# Antibody Fv mutants against a glutaredoxin-like protein from Ustilaginales

Target: MRLTQSLLNAVRSASKPAQLMLYTGTDCQLCDVMKIEIQKVALTHPIQLSTYNIRDDSLPDVQHWRRRYQYDIPVLHLDGNGRF

Starting Fv, heavy (HC) and light (LC) chains each numbered sequentially: VH: EVKLHQSGAELVNPGASVKISCKAPGYTLTSYLIEWVKQRPGHGLEWIGEIYAGFDLINYNEKFKDKATFTADTSSNTAYMQLSSLTSDDSAVYYCAKNAMMYWGQGTTVTVSS VL: DIELTQSPSSMYASLGERVTITCKASQDISNYVNWFQQKPGKSPKTLIYHTNKLKDGVPSRFSGSGSGQDYSLIISSLEFEDMGIYYCLQSKKRPLTFGGGTKLELK

In silico complex, binder last:
Amino acid sequence: MRLTQSLLNAVRSASKPAQLMLYTGTDCQLCDVMKIEIQKVALTHPIQLSTYNIRDDSLPDVQHWRRRYQYDIPVLHLDGNGRF
Amino acid sequence: EVKLHQSGAELVNPGASVKISCKAPGYTLTSYLIEWVKQRPGHGLEWIGEIYAGFDLINYNEKFKDKATFTADTSSNTAYMQLSSLTSDDSAVYYCAKNAMMYWGQGTTVTVSS
Amino acid sequence: DIELTQSPSSMYASLGERVTITCKASQDISNYVNWFQQKPGKSPKTLIYHTNKLKDGVPSRFSGSGSGQDYSLIISSLEFEDMGIYYCLQSKKRPLTFGGGTKLELK
């Protein structure tokens, strides 16, 4: 998998620290893989991470993000832009 | 930017435990990877491990897995490292660092009495 | 574990001199290298991240280079405040490991 290198290439041009938002969910194996890949980049590049668990019914607006991403998680935004 | 503040120096007996805190006003603990580092005279810098509280991910250096325990309290925005079963080899300065080690705490000196 | 060998272990240099400190890894570390400066009684201070990226606020006389197993920290023109101990760190593989340090002193 080339995910770590792709993420590293993307954060190279990003703000410092790069602003990452990870849309994730409880019991999501692919989300766990993405977290590990983000952690690898975080070892050598400054990043600030936020997470949003679309399976957490206590969050405001969760139905919007669940509807948008429930078949797509993990979804990663960089500096408010794009999906990975 | 934000400076990490660690708890003060500790003088402790062999066999005891100590808990070192690491925090900074104005940063969100869950947003950053926190590294813990040991420094003894003549032994340089040693990586103890790391915690990414936002992911519930913890990695220990195998050398320290039975010595150190990392926790985080998100309500107080504080990371902790507990050192257990202290011996003279644990006498050192301990650092926390965040954000690819871009920012370091001031260090916490632990002295284990002989 | 990946071993980092720093050279030299200590050195004297004159003001204005170009200083090069090397860090050799026991295996490829793919540019996962950071450089730190530590002054007596102080915490380490980050100079360079990911081989050649200068931390904001670090003077431009500091630079880094390298690839594979071989990395360098360069001070283009030594200043008095540059005395201290310099460390490299690899973060390619856990456990993260530091070089043994290079003590830099003025002549």

All structures and outcomes are computational predictions, untested by experiment.

## The heavy-chain contact surface

HC Asn99Arg replaces a CDR-H3 residue that contacts target Pro46 and hydrogen-bonds to the Ile47 backbone (residues without a chain label are the target's). The mutant's predicted interaction loses strength against the parent sequence. No reliable complex emerges; arginine may be too bulky or too charged here.

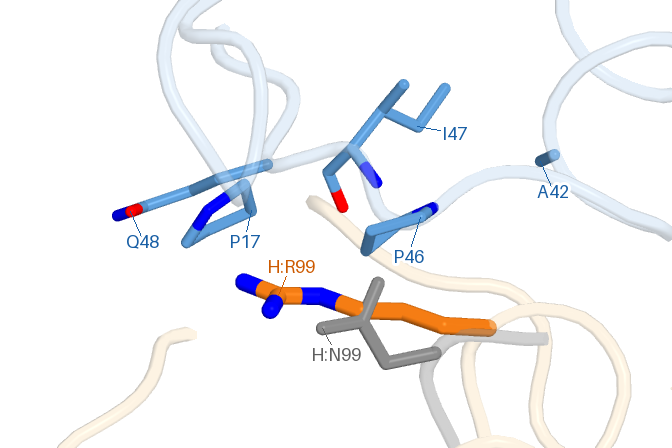
HC Asn99Arg near Pro46 and Ile47, overlaid on the parent pose, with the old side chain gray, the new orange and target residues blue. Here and below, any dashes link polar atoms that lie close in one sampled model; some don't hold up in repeat predictions, and the text doesn't count them.

HC Glu35Asp shortens a residue grazing Leu43, while HC Phe55Trp enlarges one touching Leu22, Lys35, Ile38, Leu49 and Thr51. For this pair, predicted binding is lower. The pose is uncertain, and neither mutation can be singled out.

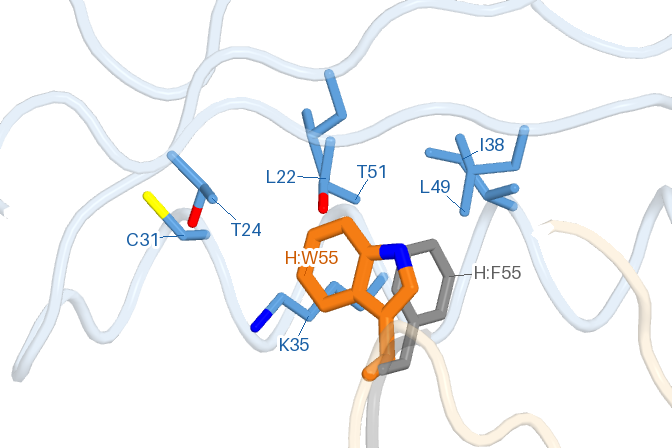
HC Phe55Trp near Leu22, Ile38 and Leu49, overlaid on the parent pose.

HC Leu33Tyr and LC Ser91Ala alter residues touching Leu43, the former also Ala42. There is reason to expect that they weaken binding. The Fv is not placed with confidence, possibly because tyrosine crowds the helix.

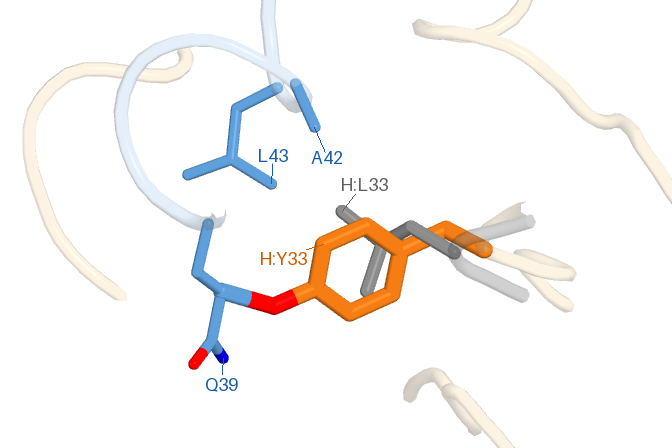
HC Leu33Tyr beside Gln39, Ala42 and Leu43.

HC Tyr32Phe changes a residue that contacts Ile47 and hydrogen-bonds to Gln48; HC Ala100Pro changes one against Thr44 and His45. The modelled interaction loses strength. The pose is unresolved, so the missing hydroxyl and a stiffer CDR-H3 both remain possible causes.

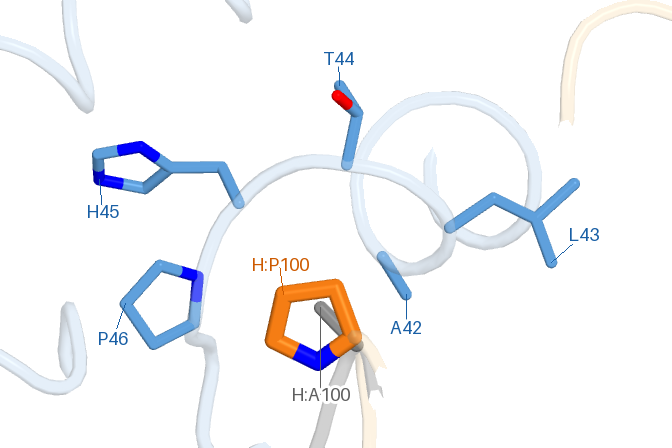
HC Ala100Pro beside Thr44, His45 and Pro46.

## CDR-H2 and the interface rim

HC Phe55Leu replaces the ring lying between the helix (Lys35, Ile38) and the strand (Leu49, Thr51), near Leu22. Predicted binding is much higher, and this mutant becomes the parent sequence. Leucine keeps Lys35, Ile38 and Leu49 but gives up Leu22 and Thr51, while LC His50 loses His45. A smaller hydrophobic side chain probably fits this groove with less strain.

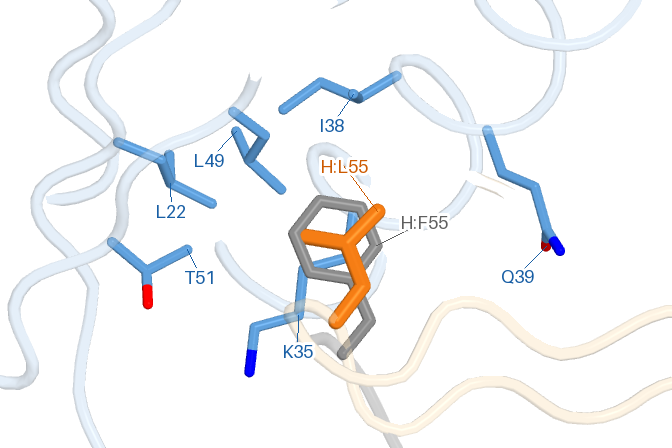
HC Phe55Leu among Lys35, Ile38 and Leu49.

HC Asn99Met removes the amide that touches Pro46 and bonds to Ile47; LC Asn52Asp alters a CDR-L2 residue without persistent target contact. The pair is expected to strengthen binding and is carried forward. HC Met99 spans Pro17 and Pro46 without the hydrogen bond, and LC Asp52 makes no lasting contact. HC Tyr32 loses Ile47, and LC Lys53 loosens from Arg12. Covering both prolines may help, although the mutations are not separated.

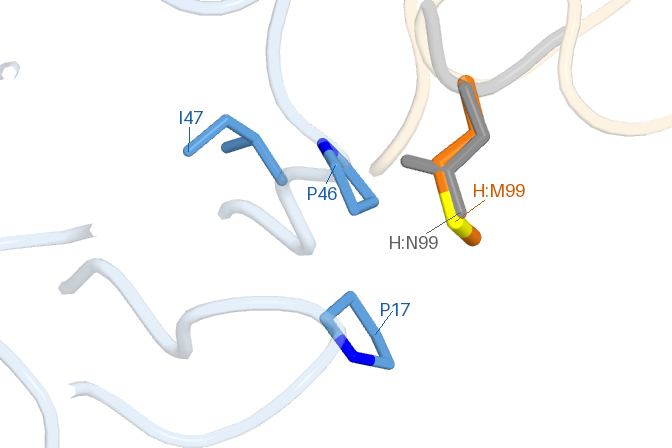
HC Asn99Met beside Pro17, Pro46 and Ile47.

## Around Leu43 and the neighboring strand

HC Leu33Phe enlarges the CDR-H1 residue against Ala42 and Leu43. The predicted interaction loses strength against the parent sequence. The ring reaches Gln39 and CDR-H1 gains contacts with Pro17 and Gln48, but HC Glu50 and HC Tyr52 lose their hold on Gln39, and HC Ser31 loses its side-chain bond to Leu49. Like tyrosine, phenylalanine may displace its neighbors.

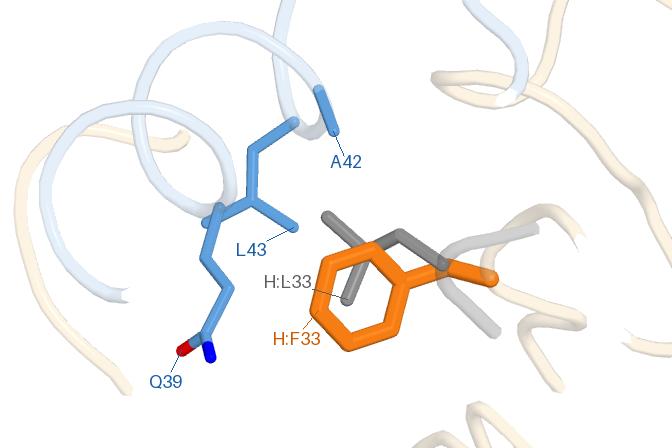
HC Leu33Phe against Gln39, Ala42 and Leu43.

LC Leu96Phe changes a CDR-L3 residue resting on Leu43. For this mutant, computed binding is much lower. The ring still touches Leu43 and the light chain gains contacts, but HC Ser31 loses its side-chain bond, HC Tyr32 loses Gln48 and HC Tyr52 loses Gln39. The extra bulk may shift the target away from the heavy chain.

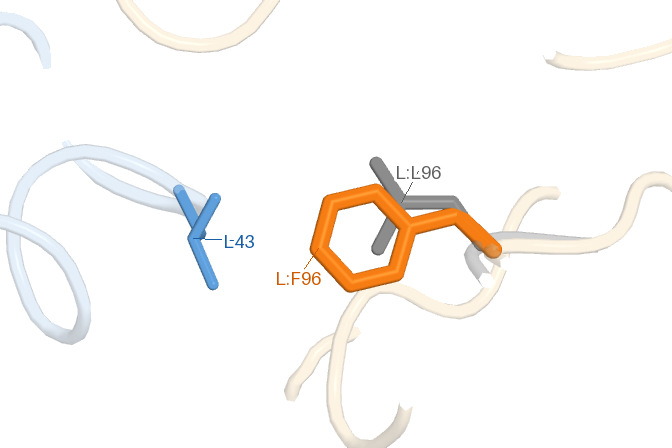
LC Leu96Phe beside Leu43.

The next mutant combines HC Thr30Leu (grazing Leu49), HC Tyr32Asp (on Gln48), HC Leu55Arg (in the groove) and LC Tyr32Gln (on Leu8 and Thr44). Binding is expected to be much weaker. No dependable pose is found; a charge in the hydrophobic groove is one plausible cause among several.

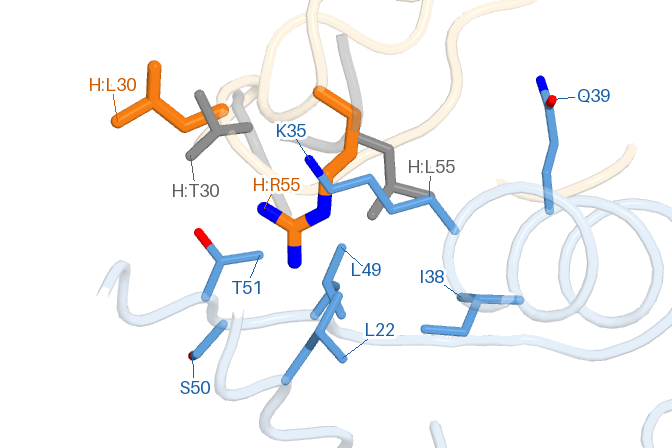
HC Leu55Arg and HC Thr30Leu near Ile38, Leu49 and Thr51, overlaid on the parent pose.

LC Leu96Thr shrinks the side chain resting on Leu43. The predicted interaction roughly keeps the strength of the parent sequence, which is retained. Threonine loses steady contact with the target, and HC Glu50 touches Gln39 without its hydrogen bond, while CDR-H2 adds contacts with Ile36 and Gln39. This position apparently tolerates less bulk better than more.

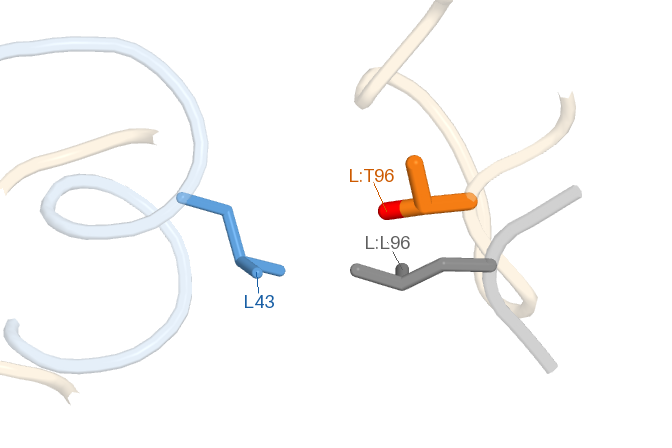
LC Leu96Thr near Leu43.

HC Ser31Asn replaces a serine bonded to the Leu49 backbone through both main chain and side chain. It comes with LC Ser91Ala, where serine touches Leu43 and bonds to its backbone. Modelled binding is much lower. HC Asn31 contacts Gln48 and Leu49 and keeps the main-chain bond, and HC Tyr32 bonds to Gln48. Both hydroxyl bonds disappear, however, which may explain the decline.

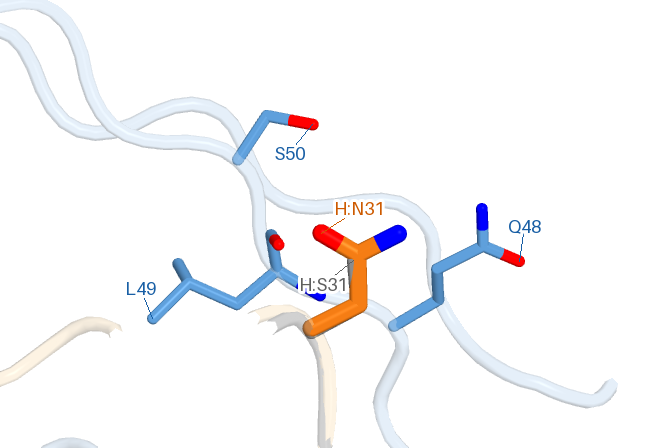
HC Ser31Asn beside Gln48, Leu49 and Ser50.

## The helix face and its flanks

HC Leu57Tyr alters a CDR-H2 residue lying on Lys35 and Gln39. There is reason to expect much weaker binding. The complex is poorly defined, perhaps because a rigid ring cannot settle against the helix.

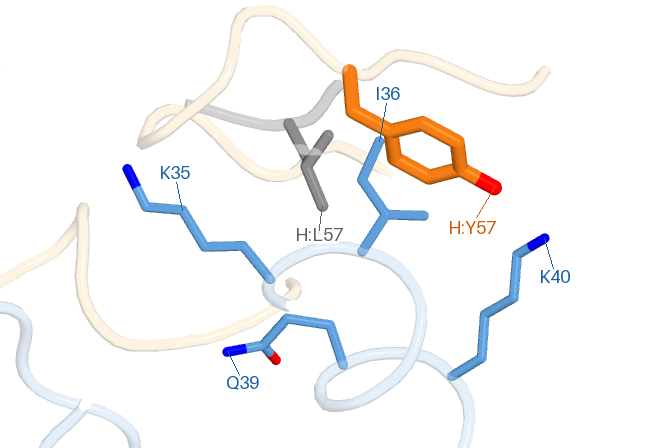
HC Leu57Tyr near Lys35, Ile36 and Gln39.

HC Tyr32Trp (on Gln48) and HC Tyr52Leu (on Gln39, Ala42 and Leu49) are combined with LC Tyr32Ala (on Leu8 and Thr44) and LC Leu96Arg (on Leu43). The predicted interaction loses much of its strength. Without a trustworthy pose, the cause cannot be located.

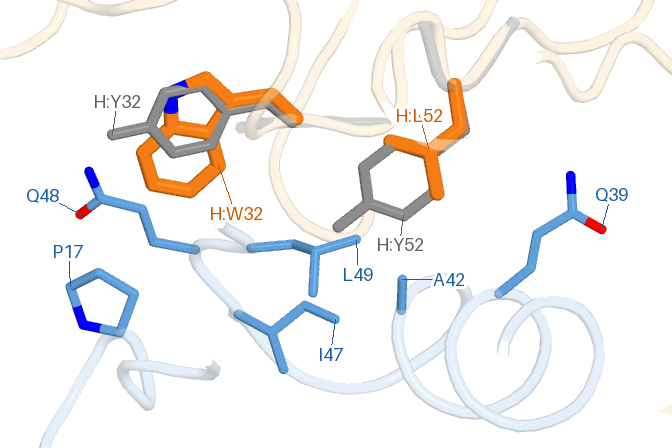
HC Tyr52Leu and HC Tyr32Trp near Gln39, Ala42, Gln48 and Leu49.

Another mutant carries HC Ser31Thr (bonded to Leu49), HC Leu57Phe (on Lys35 and Gln39), HC Ala100Met (on Thr44 and His45) and LC Arg94Met (brushing Gln39 and Leu43). Predicted binding is much lower. The Fv docks differently, with HC Thr31 at Asp72 and Val75, HC Phe57 at Leu7 and HC Met100 at Val33. The larger heavy-chain residues may not fit the original site.

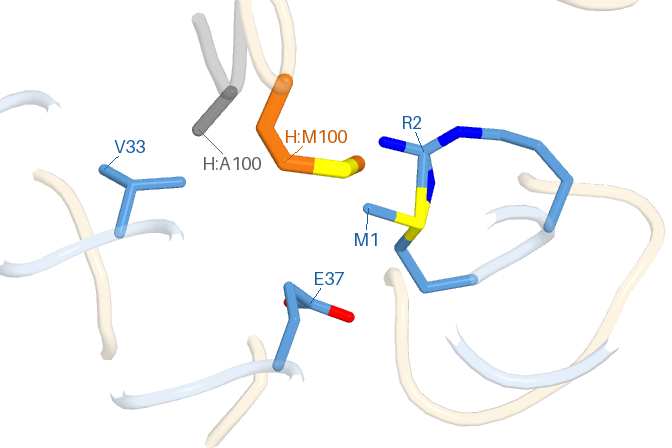
HC Ala100Met near Val33 and Glu37, with the parent overlaid on the new pose.

HC Ser31Gly removes the hydroxyl bonded to Leu49, and HC Leu55Phe restores the ring beside Lys35, Ile38 and Leu49. Binding is expected to be much weaker. The pose is uncertain, but the result agrees with the earlier preference for leucine in the groove.

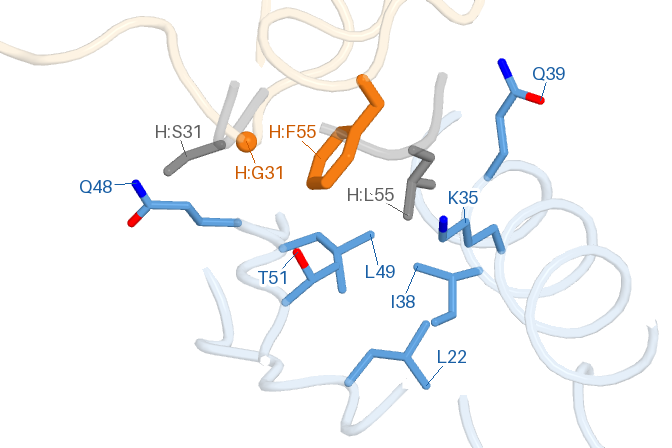
HC Leu55Phe and HC Ser31Gly near Lys35, Ile38 and Leu49.

HC Tyr52Phe (on Gln39, Ala42 and Leu49) and HC Met99Gln (on Pro17 and Pro46) accompany LC Tyr32Arg (on Leu8 and Thr44) and LC Lys53Tyr (grazing Arg12). The predicted interaction gains strength, and all four are kept. Both heavy-chain replacements preserve their contacts. LC Arg32 does too, adding hydrogen bonds to Thr44 and the Lys40 backbone, although LC His50 loses its own to Thr44. LC Tyr53 lies against Arg12 and His45 and bonds to the Arg12 backbone. The new bonds and one less positive charge near Arg12 may contribute, but no mutation is isolated.

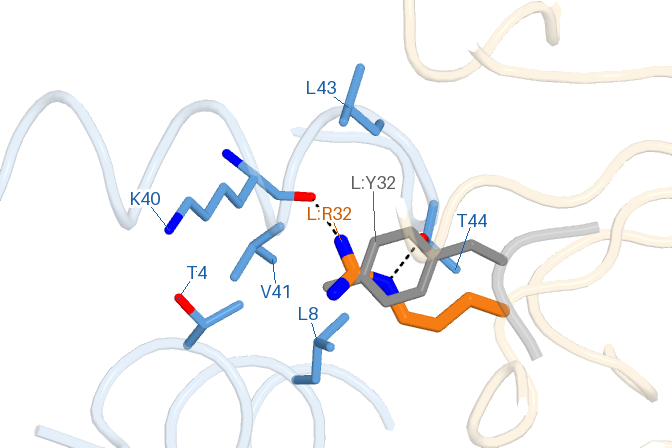
LC Tyr32Arg beside Leu8, Lys40 and Thr44.

## The assembled interface

The best design, with a confidently modelled interface and much stronger predicted binding than the start, is: VH: EVKLHQSGAELVNPGASVKISCKAPGYTLTSYLIEWVKQRPGHGLEWIGEIFAGLDLINYNEKFKDKATFTADTSSNTAYMQLSSLTSDDSAVYYCAKQAMMYWGQGTTVTVSS VL: DIELTQSPSSMYASLGERVTITCKASQDISNRVNWFQQKPGKSPKTLIYHTDYLKDGVPSRFSGSGSGQDYSLIISSLEFEDMGIYYCLQSKKRPLTFGGGTKLELK

It carries HC Tyr52Phe, HC Phe55Leu and HC Asn99Gln, with LC Tyr32Arg, LC Asn52Asp and LC Lys53Tyr. In this complex LC Asp52 forms a salt bridge with Arg12.

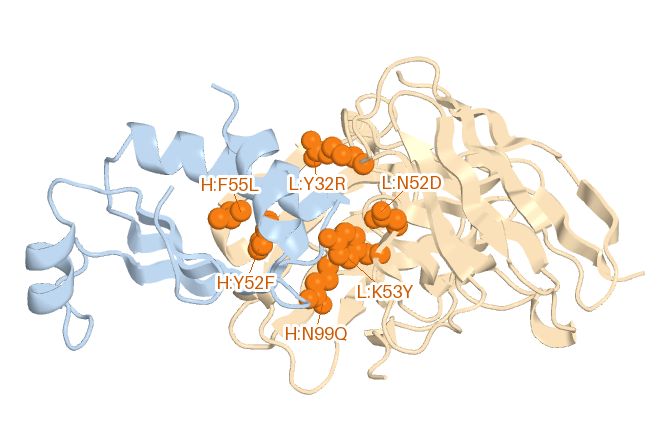
The final complex, with the target pale blue, the Fv pale orange and side chains differing from the start as orange spheres.

The predictions favor moderately sized hydrophobic residues along the Lys35–Thr44 helix: leucine at HC 55, the clearest single gain, and at HC 33 and HC 57, with an aromatic ring at HC 52. Small hydroxyl side chains appear to suit HC 31, on the Leu49 backbone, and LC 91, near Leu43 and Thr44. Pro17 and Pro46 accept a long, uncharged residue at HC 99. On the evidence of combined mutations, arginine suits LC 32, while aspartate at LC 52 and tyrosine at LC 53 complement Arg12.

The predictions disfavor aromatic rings at HC 33, HC 55, HC 57 and LC 96, arginine at HC 99, and added bulk that disturbs the contacts with Gln39 and the Leu49 backbone.